# Fitting a minibinder to a bacterial HNH protein

The target was a bacterial HNH nuclease domain-containing protein, or possibly one domain of it.

Target sequence: MSRITRKVRSRIAVQANYQCGYCQMQEVVSGVPLTIEHILPIAHGGGDDEANLWLSCRLCNEAKGALITAIDPQTDQYVPLFNPRSQVWKEYFAWDEAGTHIIGQNRIGRATIAALSLNSDLRVCSRAIWVEAGWHPPKNK

The starting binder, 71 residues long: MSKLSKLLKEFLKENPSFRDQFEKYKKHVKKGYEYIKKKGKSDEAVIFFIFPQNTLKKIVEAFLKFLKRKE

Predicted structure:
């Protein structure tokens, strides 16, 4: 039985500013509820401790699956996936000038983009629509 | 202006039905943003998820098909 309470779910959503920790998809513009994700997957022994929880969209959660590492396509090295609870997004990623593509700034950023398909056609087209509407990229601190 | 942004504007101009859907989508999301800003997140968020999700999906799928025809 899940030990993740409504209060914990709400606190994590606020901490994540109602955005996917990986692709920064905003809940209100997509119409798809974001889900609680396990940073260390259950398949690898991850638990429901709040320190192991964050917020992700369905696409990122499904693509991540049980992965904890991925190959950086530039260096062919295995590196950890980006950790949205403990790492700062803008240190690993940036939006391109148009706001439609995520640019990896280092090995972890590039590996995460590749492993989670963060620039798939579906994602890029959705972002183009959100940019045209004036809602993307999100304005974060 | 990016090439993708120009193509999106062209797509909406050539497809008035999707342009209308885009305007309705924007209006609904804007109401959601203003409501959340004034009242905080609440159970009415379900309404925001139902409408934008379906409309956005239709527009994105049509835009993807439009882009493939431009290849």
């Amino acid at each position: 039985m899940s030990r993740i309470t409504r209060k914990v779910r709400s606190r994590i959503a606020v901490q994540a500013n109602y955005q996917c920790g990986y692709c920064q998809m905003q809940e209100v513009v997509s119409g798809v509820p974001l889900t609680i994700e396990h940073i260390l997957p259950i398949a690898h022994g991850g638990g429901d401790d709040e320190a192991n929880l964050w917020l992700s969209c369905r696409l990122c959660n499904e693509a991540k699956g049980a992965l904890i590492t991925a190959i950086d396509p530039q260096t062919d090295q295995y590196v950890p996936l980006f950790n949205p609870r403990s790492q700062v997004w803008k240190e690993y990623f940036a939006w391109d000038e148009a706001g439609t593509h995520i640019i990896g700034q280092n090995r972890i950023g590039r590996a995460t983009i590749a492993a989670l398909s963060l620039n798939s056609d579906l994602r890029v087209c959705s972002r183009a629509i959100w940019v045209e509407a004036g809602w993307h990229p999100p304005k974060n601190k | 202006m990016s090439k993708l942004s120009k193509l999106l504007k062209e797509f909406l101009k050539e497809n008035p039905s999707f342009r209308d859907q885009f305007e309705k989508y924007k209006k609904h999301v804007k109401k959601g943003y203003e409501y959340i800003k004034k009242k905080g997140k609440s159970d009415e968020a379900v309404i925001f998820f139902i409408f934008p999700q379906n409309t956005l999906k239709k527009i994105v799928e049509a835009f993807l098909k439009f882009l493939k025809r431009k290849e």

The site joined two largely hydrophobic stretches of the target, Val28 to Val32 and Cys125 to Trp135, the latter including the acidic Glu132. Three binder helices lay against them.

All structures and outcomes here are model predictions, with no experiment behind them. In each round, a script changed the best design so far, called the reference, and only improvements were carried forward.

## The hydrophobic face and its edges

Round 1 put asparagine in place of Leu4, which rested on target Thr100 and Ala128, and methionine in place of binder Val29, which met target Val29 and Trp135. The variant showed greatly reduced predicted binding. Methionine kept both contacts, while Asn4 only grazed the target. Lost hydrophobic packing at position 4 was a plausible cause, though neither change was tested alone.

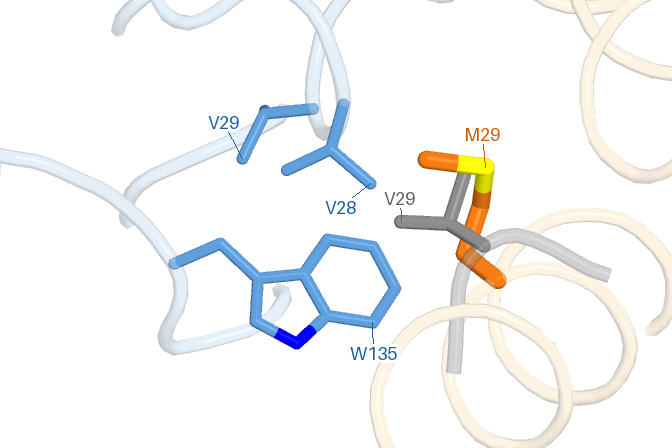
Methionine in place of binder Val29 near target Val28, Val29 and Trp135, with the old side chain gray, the new one orange and target residues blue. The close-ups each come from a single predicted structure, whose polar contacts are dashed; a bond that most other predictions lack is treated as absent in the text.

Round 2 tried aspartate in place of Leu56, which sat against target Ser30, Ile129 and Trp130, and phenylalanine in place of Leu64, which met target Asp121 and Cys125. The takeaway was that modelled binding deteriorated sharply. The binder could no longer be placed reliably. Burying a charge at position 56 was probably costly, although the larger ring may have contributed.

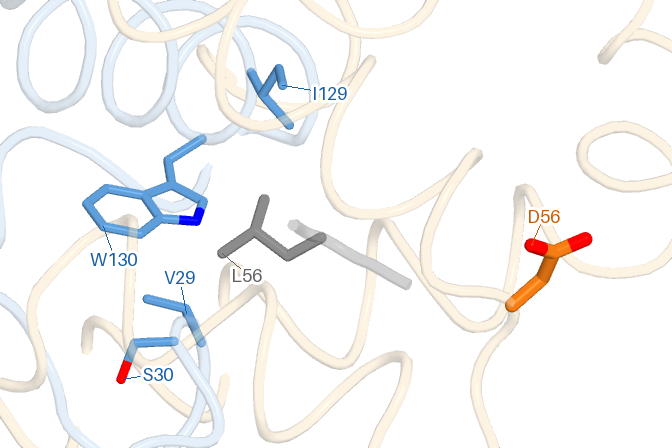
Aspartate in place of Leu56, overlaid on the earlier pose near target Ser30, Ile129 and Trp130.

Round 3 brought valine in place of Lys30, which brushed target Trp135, and leucine in place of Tyr33, which lay against target Val28, Val29 and Trp135. The computed verdict on binding was much worse. No dependable pose emerged, so contacts could not explain the loss.

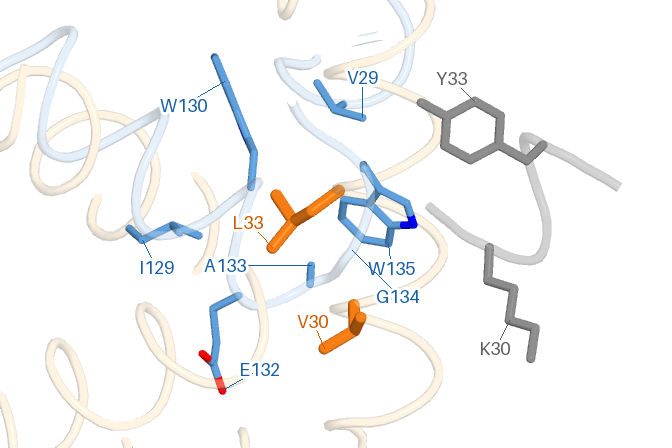
Valine in place of Lys30 and leucine in place of Tyr33, overlaid on the earlier pose near target Val29 and Trp135.

Round 4 put threonine in place of Ser5, which skimmed target Glu132. Against the reference, predicted affinity stayed about level. Thr5 only grazed target Ala98, suggesting a peripheral position.

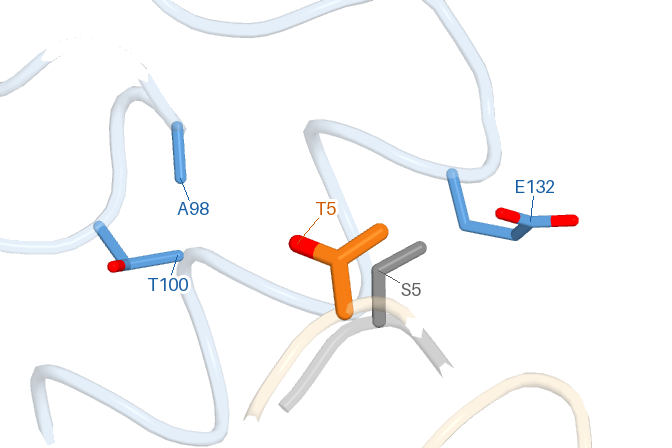
Threonine in place of Ser5, near target Ala98, Thr100 and Glu132.

Round 5 tested phenylalanine in place of Leu4, beside target Thr100 and Ala128, and isoleucine in place of Val60, which touched target Ser126 and Ile129. With these changes, recognition of the target was expected to deteriorate. Ile60 kept its partners, while Phe4 shifted to target His101, Val124 and Cys125. Extra bulk apparently fitted less well at one or both positions.

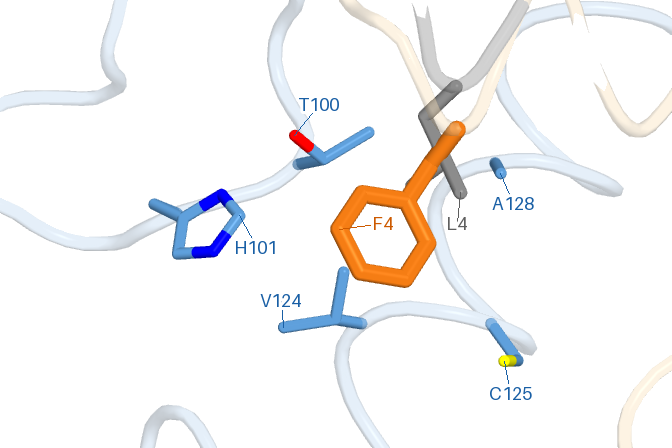
Phenylalanine in place of Leu4, near target Thr100, His101, Val124, Cys125 and Ala128.

## The aromatic contacts

Round 6 put tryptophan in place of Phe22, which covered target Ile129, Glu132 and Ala133, and aspartate in place of Gln53, which lay on target Gly31 and Val32. In the model, the binder appeared far worse at binding. Trp22 retained target Ile129 and Ala133, but Asp53 found no lasting partner, and binder Ile59 left target Ile129. Either the bigger ring or the shorter, charged side chain could have unsettled the fit.

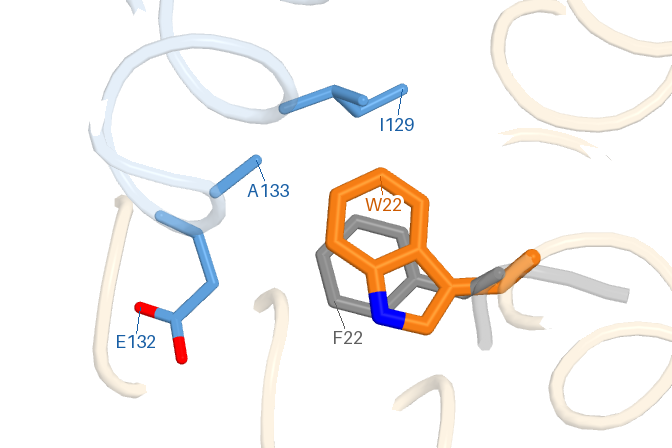
Tryptophan in place of Phe22, near target Ile129, Glu132 and Ala133.

Round 7 introduced phenylalanine in place of Tyr25 and histidine in place of Phe49. Tyr25 had hydrogen-bonded to the target's Trp130 and Val29 backbone and touched its Trp135, while Phe49 rested on target Gly31. This variant showed much weaker predicted binding. Phe25 still packed against the target but lacked the hydroxyl for those bonds, and His49 disengaged. Both losses may have mattered.

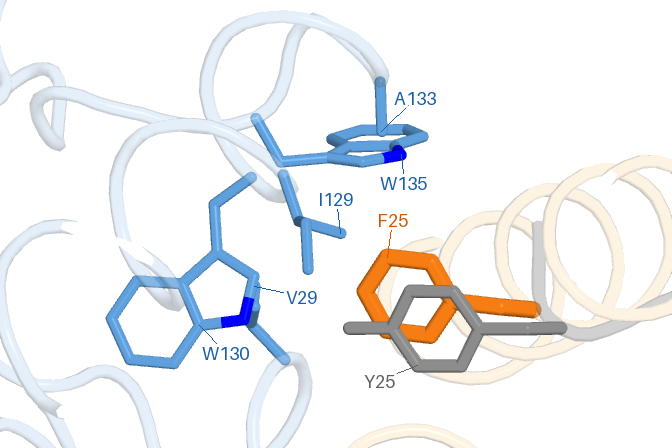
Phenylalanine in place of Tyr25, near target Val29, Trp130, Ala133 and Trp135.

Round 8 tried phenylalanine in place of Lys9, which formed a salt bridge with target Glu132, and methionine in place of Phe22, over target Ile129, Glu132 and Ala133. The upshot was that computed binding held roughly steady. Phe9 made no consistent contact, and Met22 kept only target Ile129. Neither that bridge nor the ring at position 22 seemed indispensable here.

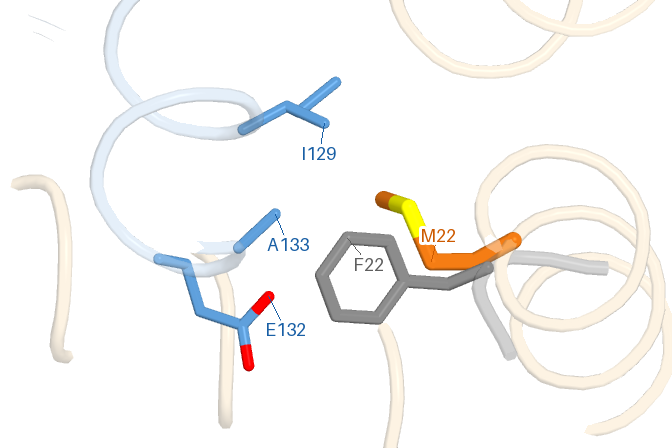
Methionine in place of Phe22, near target Ile129, Glu132 and Ala133.

## The polar rim

Round 9 put arginine in place of both Lys9, the partner of target Glu132, and Lys41, a loop residue touching target Tyr18. The verdict was improved predicted binding, and this variant replaced the starting design as the reference. Arg9 kept its salt bridge, while Arg41 held target Tyr18 and added a bridge to target Glu27. Binder Lys30 also settled onto target Trp135. Arginine's longer reach plausibly helped, though the two changes shared the credit.

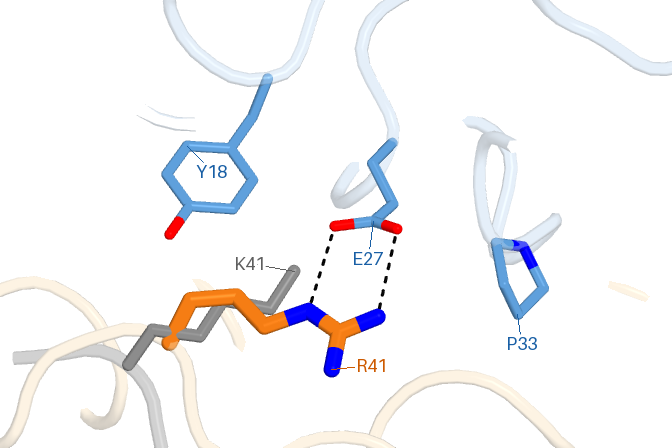
Arginine in place of Lys41, near target Tyr18, Glu27 and Pro33.

Round 10 tested alanine in place of Arg9, paired with target Glu132, and methionine in place of Lys26, which lay along target Ala133 and Trp135. Relative to the reference, modelled affinity fell steeply. Ala9 lost contact, Met26 kept its neighbours, and binder Phe22, Lys30 and Phe49 each shed some packing. Since round 8 had tolerated losing the bridge, that loss alone was an uncertain explanation.

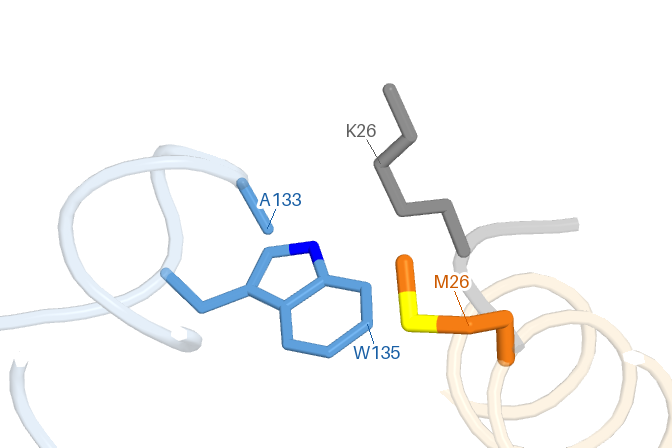
Methionine in place of Lys26, near target Ala133 and Trp135.

Round 11 put glycine in place of Arg41, which engaged target Tyr18 and Glu27. With this change, recognition was predicted to decline. Gly41 hardly reached Tyr18, the salt bridge vanished, and binder Tyr25 lost its hydrogen bond to target Trp130. This lone change suggested that the arginine mattered, though glycine may also have loosened the loop.

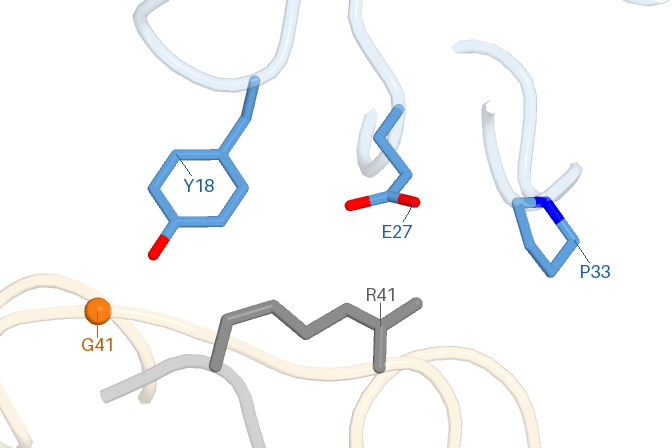
Glycine in place of Arg41, near target Tyr18, Glu27 and Pro33.

Round 12 tried methionine in place of Ser5, which had no regular partner in this reference. The modelled binder appeared no better or worse at binding. Met5 reached target Ala128, Val131 and Glu132, but binder Lys30 and Phe49 lost some packing, perhaps offsetting the gain.

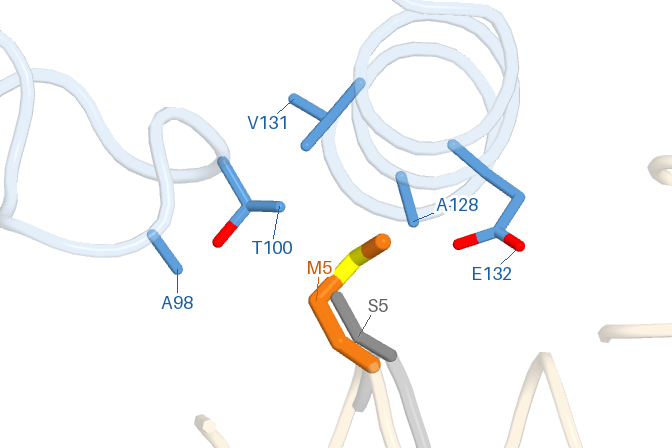
Methionine in place of Ser5, near target Ala128, Val131 and Glu132.

Round 13 introduced glutamate in place of Arg41, reversing the charge beside target Tyr18 and Glu27. The variant showed reduced computed binding. Glu41 held no stable contact, consistent with repulsion from the target's Glu27.

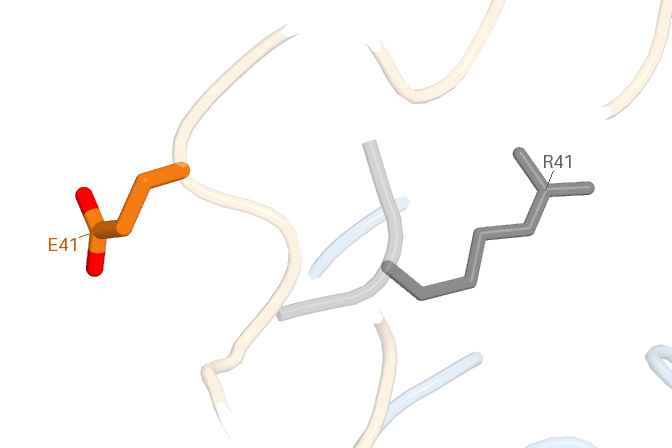
Glutamate in place of Arg41, with the old binder overlaid on the new pose and no target residue close enough to draw.

Round 14 combined tyrosine in place of that same Arg41 with histidine in place of Gln53, which touched target Gly31 and Val32 and now hydrogen-bonded to the Gly31 backbone. The takeaway was that predicted binding worsened. Both newcomers kept the packing, but the salt bridge and hydrogen bond disappeared, suggesting that packing alone could not replace them.

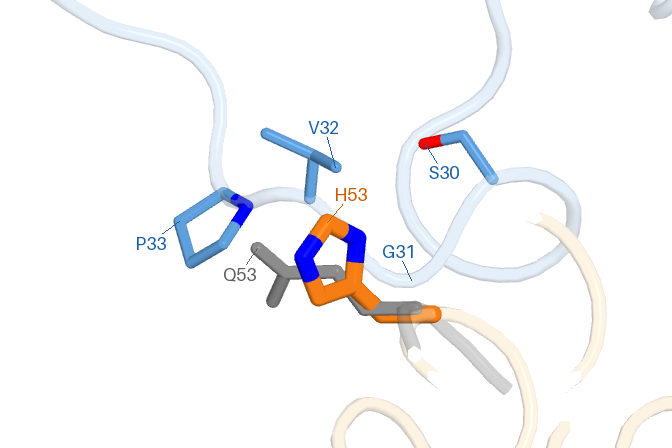
Histidine in place of Gln53, near target Ser30, Gly31, Val32 and Pro33.

## Around the target's Trp135 and Gly31

Round 15 put lysine in place of Tyr33, which by then packed only against target Val28. The computed verdict was better binding, and this variant became the reference. Lys33 touched both target Val28 and Trp135. Its flexible carbon chain may have lain along the tryptophan ring with the charged tip exposed to water, an option leucine lacked in round 3.

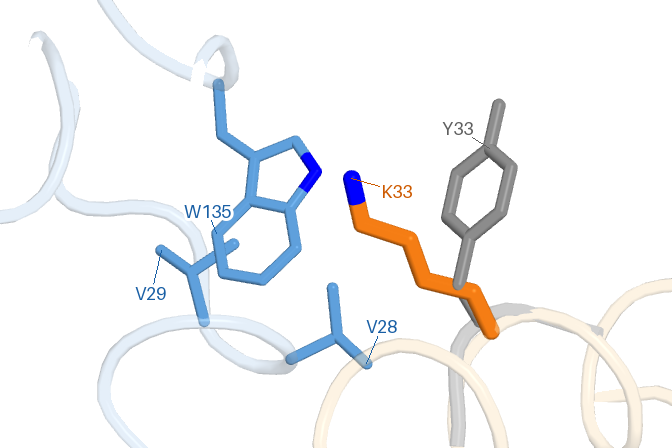
Lysine in place of Tyr33, near target Val28, Val29 and Trp135.

Round 16 tested histidine in place of Lys30, which leaned on target Trp135. Expected affinity stayed near the reference level. His30 made no persistent contact, so that packing probably contributed little.

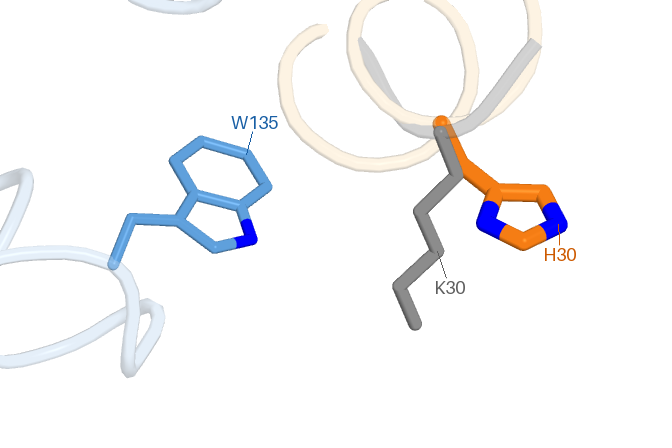
Histidine in place of Lys30, near target Trp135.

Round 17 paired histidine in place of Gln53, the hydrogen-bond partner of target Gly31, with tyrosine in place of Phe63, which touched target Cys125. With both changes made, recognition was predicted to weaken. Packing survived at both positions, but the backbone bond was lost again. That echoed round 14, although the added hydroxyl could also have been responsible.

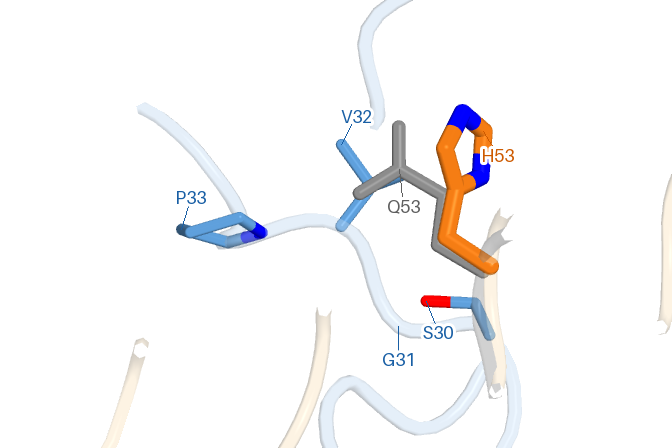
Histidine in place of Gln53, beside target Ser30 through Pro33.

## What the target wants from a binder

The best design came from round 15, carrying arginine in place of Lys9 and Lys41 and lysine in place of Tyr33. Its predicted binding was far better than the starting design's, and its interface was modelled with confidence.

Final sequence: MSKLSKLLREFLKENPSFRDQFEKYKKHVKKGKEYIKKKGRSDEAVIFFIFPQNTLKKIVEAFLKFLKRKE

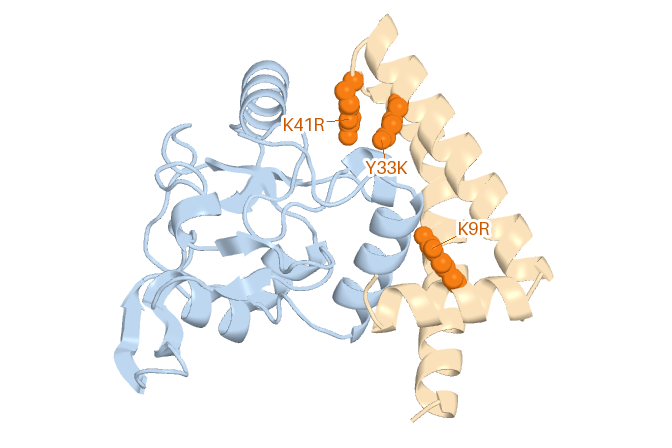
The final complex, with the target pale blue, the binder pale orange and side chains that differ from the start as orange spheres.

The predictions favored a hydrophobic centre, with binder Leu8, Phe22, Leu56, Ile59 and Val60 around target Ile129, flanked by binder Leu4 and Phe49. They also favored keeping binder Tyr25 and Gln53, whose side chains hydrogen-bonded to the target backbone. Support for these positions came from contacts or paired changes, so their individual weights remained uncertain.

The clearest preferences were arginine at binder position 41, reaching target Tyr18 and Glu27, and lysine at position 33, against target Val28 and Trp135. Binder Arg9 and Asp43 formed further salt bridges with target Glu132 and Arg6, respectively, while binder positions 5 and 30 tolerated the single changes tried.

The predictions disfavored glycine or glutamate at position 41, along with variants that put polar side chains at positions 4, 49 or 56 or removed the hydrogen bonds at 25 or 53. Simply adding hydrophobic bulk brought no predicted gain.